# Tuning an antibody Fv against an SH3 domain-containing protein

A tryptophan near the C-terminus was the most distinctive residue of the site examined here, a patch of strands and loops on an SH3 domain-containing protein. The binder was an antibody Fv, numbered sequentially along each chain shown. All structures and binding effects below were computed, and none was measured.

Target sequence: MANSQYDSSWFTKQDGVFKLNTSIKLRTAPLTDAPIIATLNAGDEVKYDAFGYEKDGYVWIRQPRSNGYGYIATGETSNGKRVSSWGSFK

Starting design: VH: EVQLVQSGAEVKKPGASVKVSCKASGYTFTSFVIHWVRQAPGQGLEWIGGIVPLFGEPFYRRKFQGRVTMTADTSTSTVYMELSSLRSEDTAVYYCARKPPGRNPFAYWGQGTLVTVSS VL: DVQVTQSPSSLSASVGDRVTITCRSSESAYDPFGRIGLSWYLHKPGKAPQLLIYEASTRASGVPDRFSGSGSGTDFTLTISSLQPEDFATYYCQQYKDDIWTFGQGTKVEIK

Folding the sequences together gives this model.
Amino acid sequence: MANSQYDSSWFTKQDGVFKLNTSIKLRTAPLTDAPIIATLNAGDEVKYDAFGYEKDGYVWIRQPRSNGYGYIATGETSNGKRVSSWGSFK
Amino acid sequence: EVQLVQSGAEVKKPGASVKVSCKASGYTFTSFVIHWVRQAPGQGLEWIGGIVPLFGEPFYRRKFQGRVTMTADTSTSTVYMELSSLRSEDTAVYYCARKPPGRNPFAYWGQGTLVTVSS
Amino acid sequence: DVQVTQSPSSLSASVGDRVTITCRSSESAYDPFGRIGLSWYLHKPGKAPQLLIYEASTRASGVPDRFSGSGSGTDFTLTISSLQPEDFATYYCQQYKDDIWTFGQGTKVEIK
């Protein structure tokens, strides 16, 4: 199971859909230095099955893929709380 | 605590290859990218590339593509950087480095490995 | 490729002096979300680089408040308000953009 080690301790399972309002990079791990799988565009929708909050960083969502997972940052955090969003959750 | 411990100094001739190791401890090895940065004498720091240990998937600065190979051994929590077709300009201290989660860049560094290329 | 240039390349200063180092990039350090991929490091011979400032102006944990960063766009400044003996080192700015890490060529700060 690719990428499950990256998220097992700090991600919460929750299904949902995130619709981008700007371009966001889809990455192999919830890290801004992880390799890019694709660049997604405004209007794209991402089905996710988990999310994770960094203390002073980003809120990441996890996209199931046929071969593992993809991760996108959806907004910023401060003191464990979301302070911005780069799209909308359904 | 996070530690990155590198292999010892190497002396090589032009045209040879060198393989430097970086052993990680104090965190889940597969969870973080390991980067390599070098500094030639009298020169600044230069980013070489990195590797995602979980998949063994490296990525390189274009200048080094074709001469550098990075690999990871999850059983020993060790990353290797191999630089081939060595030239005198490759004489440098080579560092491995890791970014923490969030907004910080490289906060954790190995102690450095001097590679000397001389005829 | 992004090019990052520091000035000056070297300087001589006394303990207690205010020191200013400039970093200029060929491309904006801002990402599309307004975050700043610009950091500063201190590097002494025989030691690993040490992170000082990230996101242009945020001090890393444990870094004394005499170190400050400022700037925007392509032009950034590291200031040491009162130089201490342990501050004689080489300073690097670093830009992260489009998955590429680019260091400036460094600024050597010497005594006297």
């Amino acid at each position: 199971m690719a990428n499950s080690q990256y998220d097992s301790s700090w991600f919460t399972k929750q299904d949902g859909v995130f619709k981008l309002n700007t371009s966001i990079k889809l990455r192999t791990a919830p890290l801004t230095d992880a390799p890019i799988i694709a660049t997604l565009n405004a209007g794209d929708e991402v089905k996710y099955d988990a999310f994770g909050y960094e203390k002073d960083g980003y809120v990441w969502i996890r996209q199931p893929r046929s071969n593992g997972y993809g991760y996108i940052a959806t907004g910023e955090t401060s003191n464990g709380k979301r302070v911005s969003s780069w799209g909308s959750f359904k | 605590e996070v530690q990155l411990v590198q292999s010892g100094a190497e002396v090589k001739k032009p045209g040879a290859s060198v393989k430097v190791s970086c052993k990680a401890s104090g965190y889940t090895f597969t969870s973080f990218v390991i980067h390599w940065v070098r500094q030639a004498p009298g020169q600044g720091l230069e980013w070489i590339g990195g590797i995602v240990p979980l998949f063994g998937e490296p990525f390189y600065r274009r200048k080094f593509q074709g001469r550098v190979t990075m690999t990871a051994d999850t059983s020993t929590s060790t990353v290797y950087m191999e630089l081939s077709s060595l030239r005198s300009e490759d004489t440098a201290v080579y560092y491995c480095a890791r970014k923490p989660p969030g907004r910080n860049p490289f906060a954790y560094w190995g102690q450095g490995t001097l590679v000397t290329v001389s005829s | 490729d992004v090019q990052v240039t520091q000035s000056p390349s070297s300087l001589s200063a006394s303990v207690g002096d205010r020191v200013t180092i400039t970093c200029r990039s060929s491309e904006s350090a801002y990402d599309p979300f307004g975050r700043i991929g610009l950091s500063w490091y201190l590097h002494k011979p025989g030691k690993a680089p040490q992170l000082l400032i990230y996101e242009a102006s945020t001090r890393a944990s444990g870094v004394p408040d005499r170190f400050s960063g400022s700037g925007s766009g392509t032009d950034f400044t590291l200031t040491i308000s009162s130089l201490q003996p342990e501050d004689f080192a080489t300073y690097y700015c670093q830009q992260y953009k489009d998955d590429i890490w680019t260091f400036g060529q460094g600024t050597k700060v010497e005594i006297k």

The starting Fv could not be placed reliably on the target. It served as the first working design, meaning the best design so far, from which each mutant was made and against which it was judged.

## 1. Heavy-chain F55M / light-chain D99W

This mutant scored below the working design. It exchanged an aromatic ring in CDR-H2 for a flexible methionine and an acid in CDR-L3 for a bulky indole. Neither version had a dependable pose, so contacts could not explain the decline.

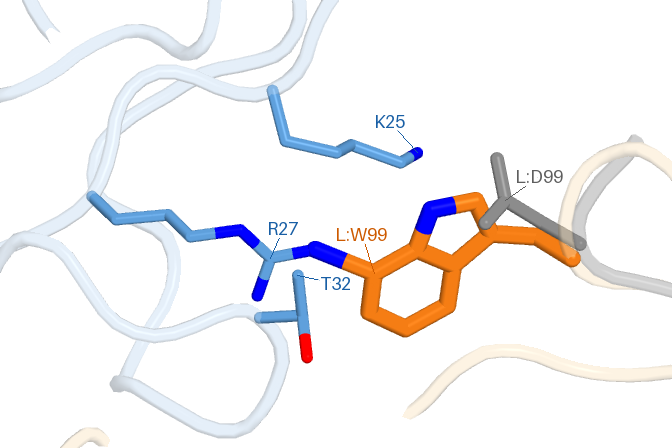
Light-chain D99W near target K25, R27 and T32, with the old binder laid onto the new pose, the old side chain gray, the new one orange and target residues blue. Dashes in these pictures mark polar contacts in a single prediction; a bond that most other predictions lack is treated as absent in the text.

## 2. Heavy-chain F32Y/R103T

These replacements were predicted to weaken binding. CDR-H1 gained a hydroxyl, while CDR-H3 lost a long, positively charged side chain. The placement of the Fv remained uncertain.

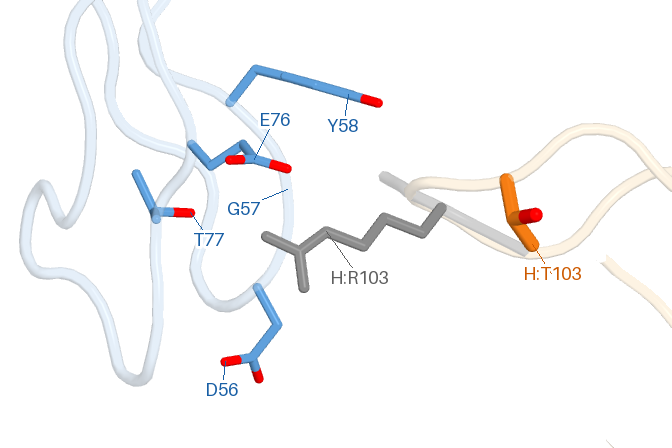
Heavy-chain R103T with target D56, G57, Y58, E76 and T77.

## 3. Heavy-chain L54F/F59I

The pair scored about level with the working design. In effect, an aromatic and an aliphatic side chain traded places within CDR-H2, keeping both positions hydrophobic and leaving the pose unresolved.

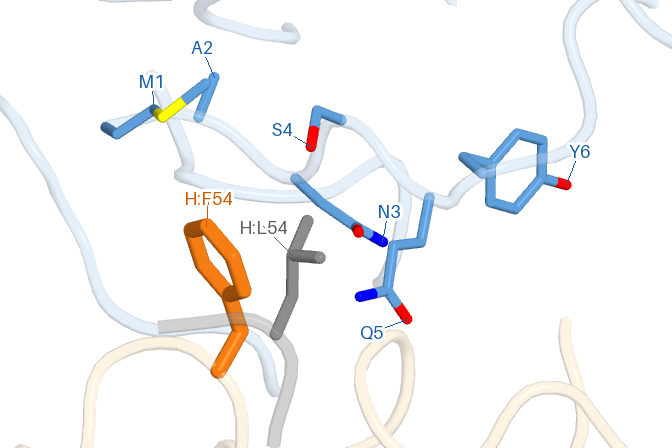
Heavy-chain L54F with target residues M1 through Y6.

## 4. Heavy-chain L54R/R103T

This mutant underperformed in silico. It moved a positive charge from CDR-H3 to CDR-H2, again without a trustworthy pose. Both mutants carrying R103T had fared worse, hinting that the original arginine was useful, although each included another replacement.

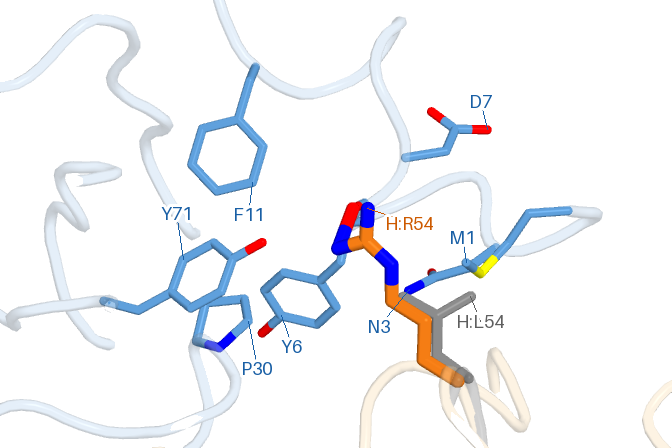
Heavy-chain L54R near target N3, Y6, D7 and F11, with the old binder laid onto the new pose.

## 5. Heavy-chain S31E/V33I

These CDR-H1 replacements were predicted to strengthen binding, and both entered the working design. A well-defined pose appeared, in which heavy-chain I33 rested against target L31, D33 and A34, while heavy-chain E31 only grazed target Y6, S9 and L31. The extra carbon of isoleucine may have improved the fit against this target loop, but the replacements arrived together and shared the credit.

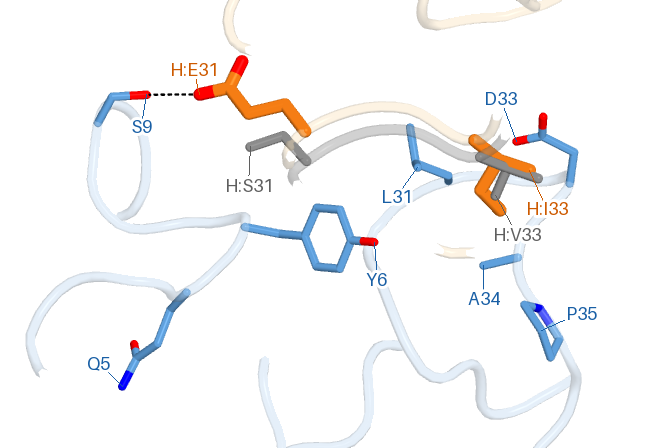
Heavy-chain S31E/V33I with target Y6, S9, L31, D33 and A34.

## 6. Heavy-chain F59T / light-chain Y96K

Predicted binding was essentially unchanged, and the working design stood. In CDR-H2, F59 had lain against target P35, whereas threonine found no lasting contact. In CDR-L3, lysine kept the hydrogen bond that Y96 had made to the backbone of target T32, but brought its positive charge close to target R27. Both changes looked unfavorable, so the contacts did not account for the even result.

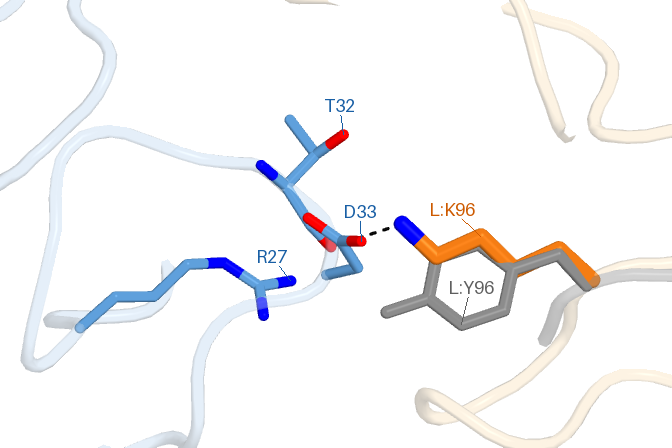
Light-chain Y96K with target R27, T32 and D33.

## 7. Heavy-chain E31S/V52I

This mutant scored on a par with the working design and was not kept. Serine in CDR-H1 skimmed target Y6 and L31, much as glutamate had, and isoleucine in CDR-H2 preserved valine's contact with target P35. Elsewhere, light-chain D99 gained a hydrogen bond to the backbone of target I36, and light-chain R35 lost its packing against target E76. Since position 31 reverted without evident cost, V33I became the likelier source of the gain in mutant 5.

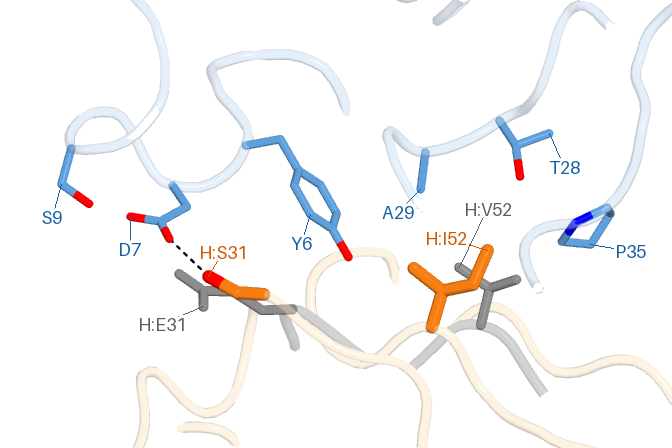
Heavy-chain E31S/V52I with target Y6, D7, S9, T28, A29 and P35.

## 8. Heavy-chain K99R / light-chain Y96G

The combination scored far below the working design and no longer had a reliable pose. K99 in CDR-H3 had hydrogen-bonded to target T32 and leaned against target D33, while Y96 in CDR-L3 had bonded to the backbone of that same threonine. Arginine kept the charge, but its broader tip may not have fitted. Glycine removed a whole side chain and may have loosened CDR-L3. Either could have undone the hold on this target loop.

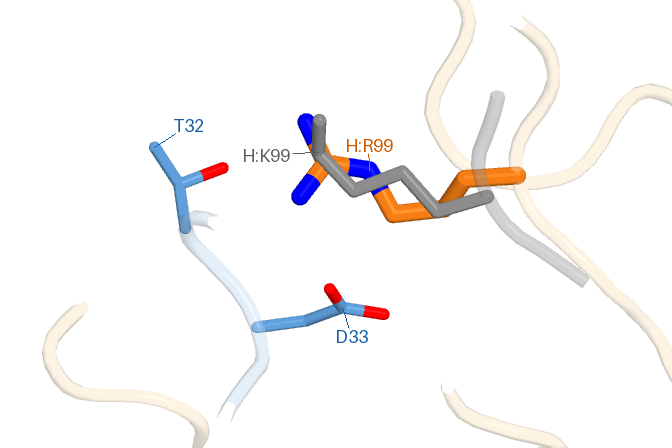
Heavy-chain K99R near target T32 and D33, with the mutant laid onto the earlier design's pose.

## 9. Light-chain P32E

This single replacement outperformed the working design by a wide margin in silico and was carried forward. The CDR-L1 proline had only brushed target T22, whereas glutamate settled against target K25. An acid plausibly suited this strand, which carried both K25 and R27, and removing proline may also have let the binder loop adjust.

The effects spread beyond CDR-L1. Light-chain D99 gained packing against target P35 and a hydrogen bond to the backbone of target I36, and heavy-chain T30 bonded to target Q5. Light-chain R35 gave up its packing against target E76.

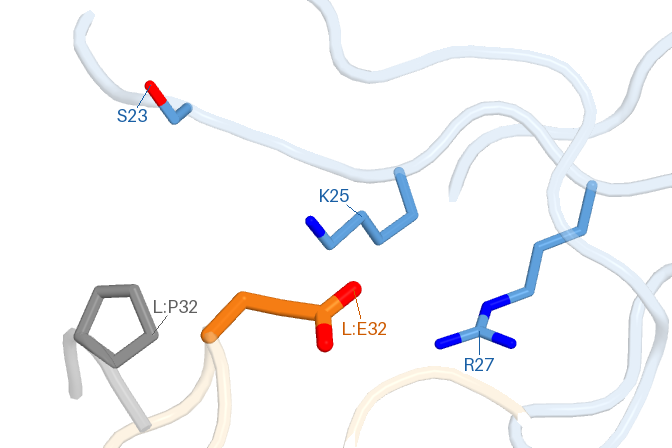
Light-chain P32E near target S23, K25 and R27, with the old binder laid onto the new pose.

## 10. Heavy-chain G102N / light-chain F33N

The pair was predicted to weaken binding and was dropped. In CDR-H3, the backbone of G102 had hydrogen-bonded to target D56, but asparagine made only glancing contact with target E54, D56 and G57. In CDR-L1, F33 had nestled among target I24, Y58, A73 and the distinctive tryptophan, W86, of which asparagine retained only W86. Light-chain W101 gained contact with target D33, while heavy-chain T30 lost its bond to target Q5. A small polar amide was probably a poor match for the hydrophobic patch, though the lost backbone bond could also have mattered.

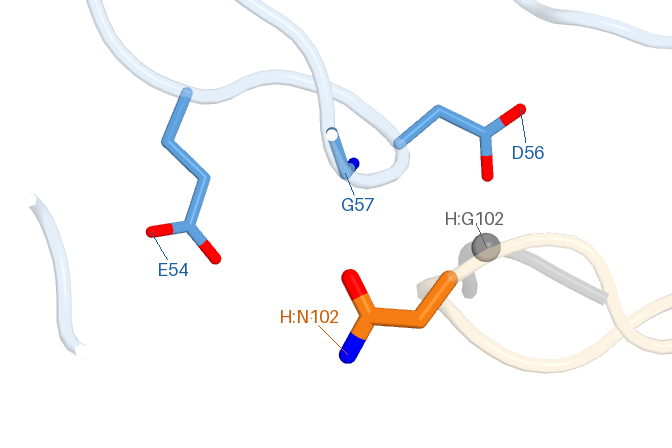
Heavy-chain G102N with target E54, D56 and G57.

## 11. Heavy-chain T30N/E57H

This mutant scored neither clearly above nor below the working design, which was retained. T30 in CDR-H1 had packed against and hydrogen-bonded to target Q5, whereas asparagine merely skirted target Q5 and Y6. In CDR-H2, histidine lost the faint contact of E57 with target T28, and L54 picked up target S4. The bond to Q5 therefore appeared dispensable.

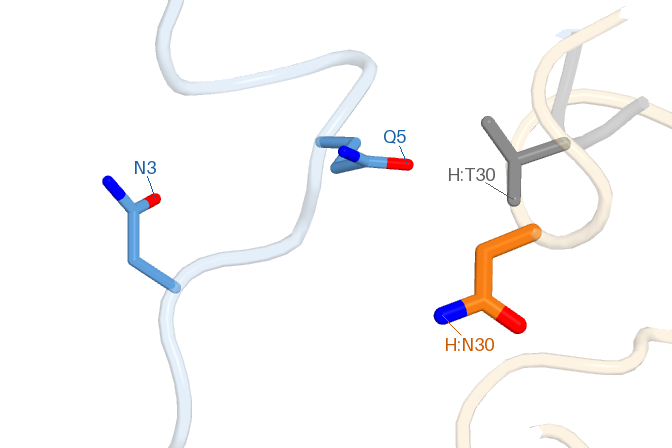
Heavy-chain T30N with target N3 and Q5.

## 12. Heavy-chain K99Y / light-chain D98L

These replacements underperformed severely in silico, and the pose became uncertain. In the working design, heavy-chain K99 lay against target D33 and now formed a salt bridge with target D56. D98 in CDR-L3 made a salt bridge with target K25, a backbone hydrogen bond to target R27 and a packing contact with target I36. Each replacement removed a charge that complemented the target, a likely cause of the decline, although their shares could not be separated.

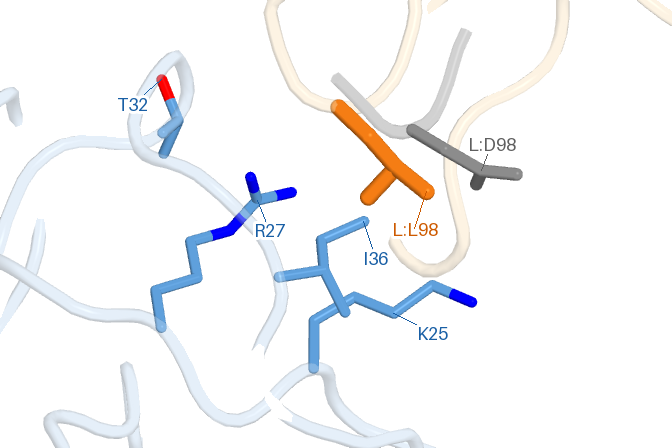
Light-chain D98L near target K25, R27, T32 and I36, with the mutant laid onto the earlier design's pose.

## 13. Heavy-chain E31S

On its own, this reversion left predicted binding about the same, and E31 stayed. Glutamate had by now formed a salt bridge with target K55. Serine instead sat against target Y6 and hydrogen-bonded to its backbone, while heavy-chain T30 lost its bond to target Q5. The exchanges apparently balanced, indicating that position 31 did not need a charge.

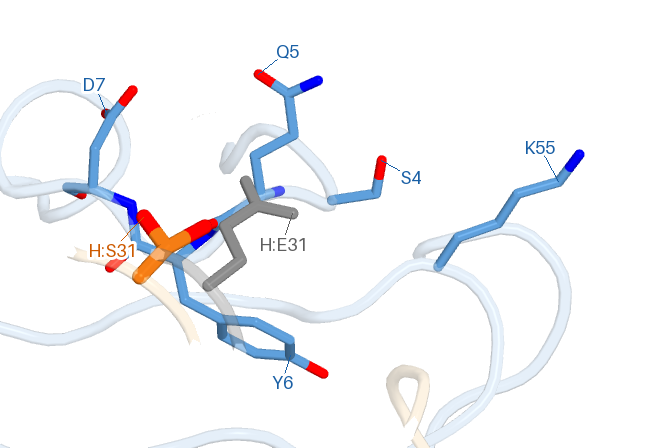
Heavy-chain E31S with target Q5, Y6, D7 and K55.

## 14. Heavy-chain E57N/K99Y

This pair was predicted to weaken binding greatly, and no credible pose remained. E57 had scarcely reached target T28, whereas K99 had engaged target D33 and D56. Position 57 had tolerated histidine, and both mutants containing K99Y had fallen sharply. The likelier cause was therefore the bulky, neutral ring replacing a lysine beside the target's acids.

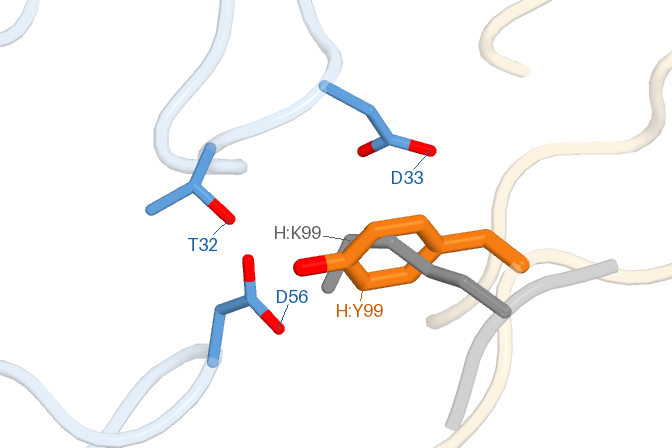
Heavy-chain K99Y near target T32, D33 and D56, with the mutant laid onto the earlier design's pose.

## 15. Heavy-chain V52I/L54I

This mutant scored above the working design, and both CDR-H2 replacements were kept. Position 52 shifted its contact from target P35 to target A29, while I54 lay against target Q5 and Y6, as leucine had. With the chemistry unchanged, a closer match in shape was a reasonable inference. V52I had brought no clear gain in mutant 7, but the background differed there, so L54I could not be credited alone.

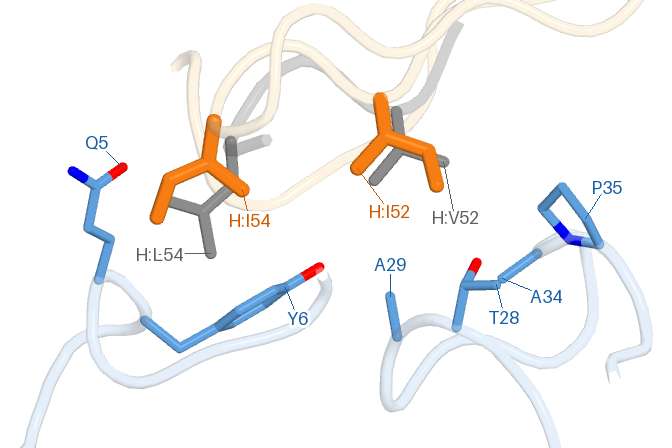
Heavy-chain V52I/L54I with target Q5, Y6, T28, A29, A34 and P35.

## The final design

Mutant 15 was the best overall and scored far above the start, with a confidently predicted interface. It carried heavy-chain S31E/V33I/V52I/L54I and light-chain P32E.

Final design: VH: EVQLVQSGAEVKKPGASVKVSCKASGYTFTEFIIHWVRQAPGQGLEWIGGIIPIFGEPFYRRKFQGRVTMTADTSTSTVYMELSSLRSEDTAVYYCARKPPGRNPFAYWGQGTLVTVSS VL: DVQVTQSPSSLSASVGDRVTITCRSSESAYDEFGRIGLSWYLHKPGKAPQLLIYEASTRASGVPDRFSGSGSGTDFTLTISSLQPEDFATYYCQQYKDDIWTFGQGTKVEIK

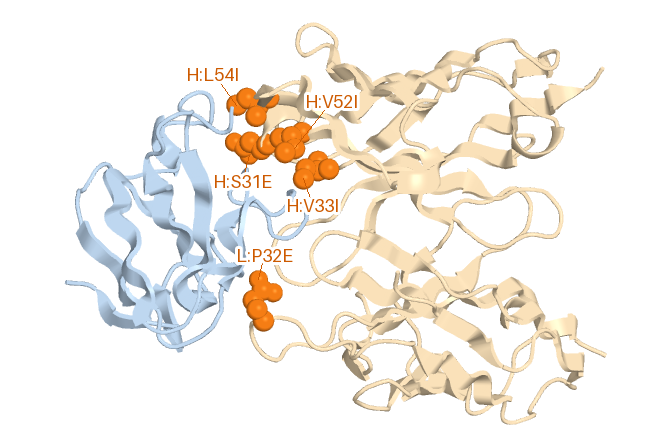
The whole final complex, with the target pale blue, the binder pale orange and side chains that differ from the start as orange spheres.

## What the predictions favored

The predictions favored acids facing target K25 and R27. Light-chain E32, the only isolated improvement, ended up against K25, hydrogen-bonded to its backbone and salt-bridged to R27, while light-chain D98 paired with K25. Target E76 called for the opposite charge, supplied by heavy-chain R103 and light-chain R35.

Around target T32 and D33, the preferred arrangement was polar. Heavy-chain K99 and light-chain Y96 hydrogen-bonded to T32, and heavy-chain H35 to D33. Hydrophobic side chains flanked them, with heavy-chain I33 against target L31 and A34, heavy-chain I52 against target A29, and heavy-chain I54 and F55 against target Y6. The patch formed by target I24, Y58 and W86 appeared to suit an aromatic ring, provided by light-chain F33.

The predictions argued against arginine or tyrosine at heavy-chain 99, and against losing heavy-chain G102 or R103, the light-chain D98 charge, the light-chain F33 ring or the entire side chain at light-chain 96. Each of these warnings rested on paired replacements. Heavy-chain positions 30, 31, 57 and 59 appeared more forgiving.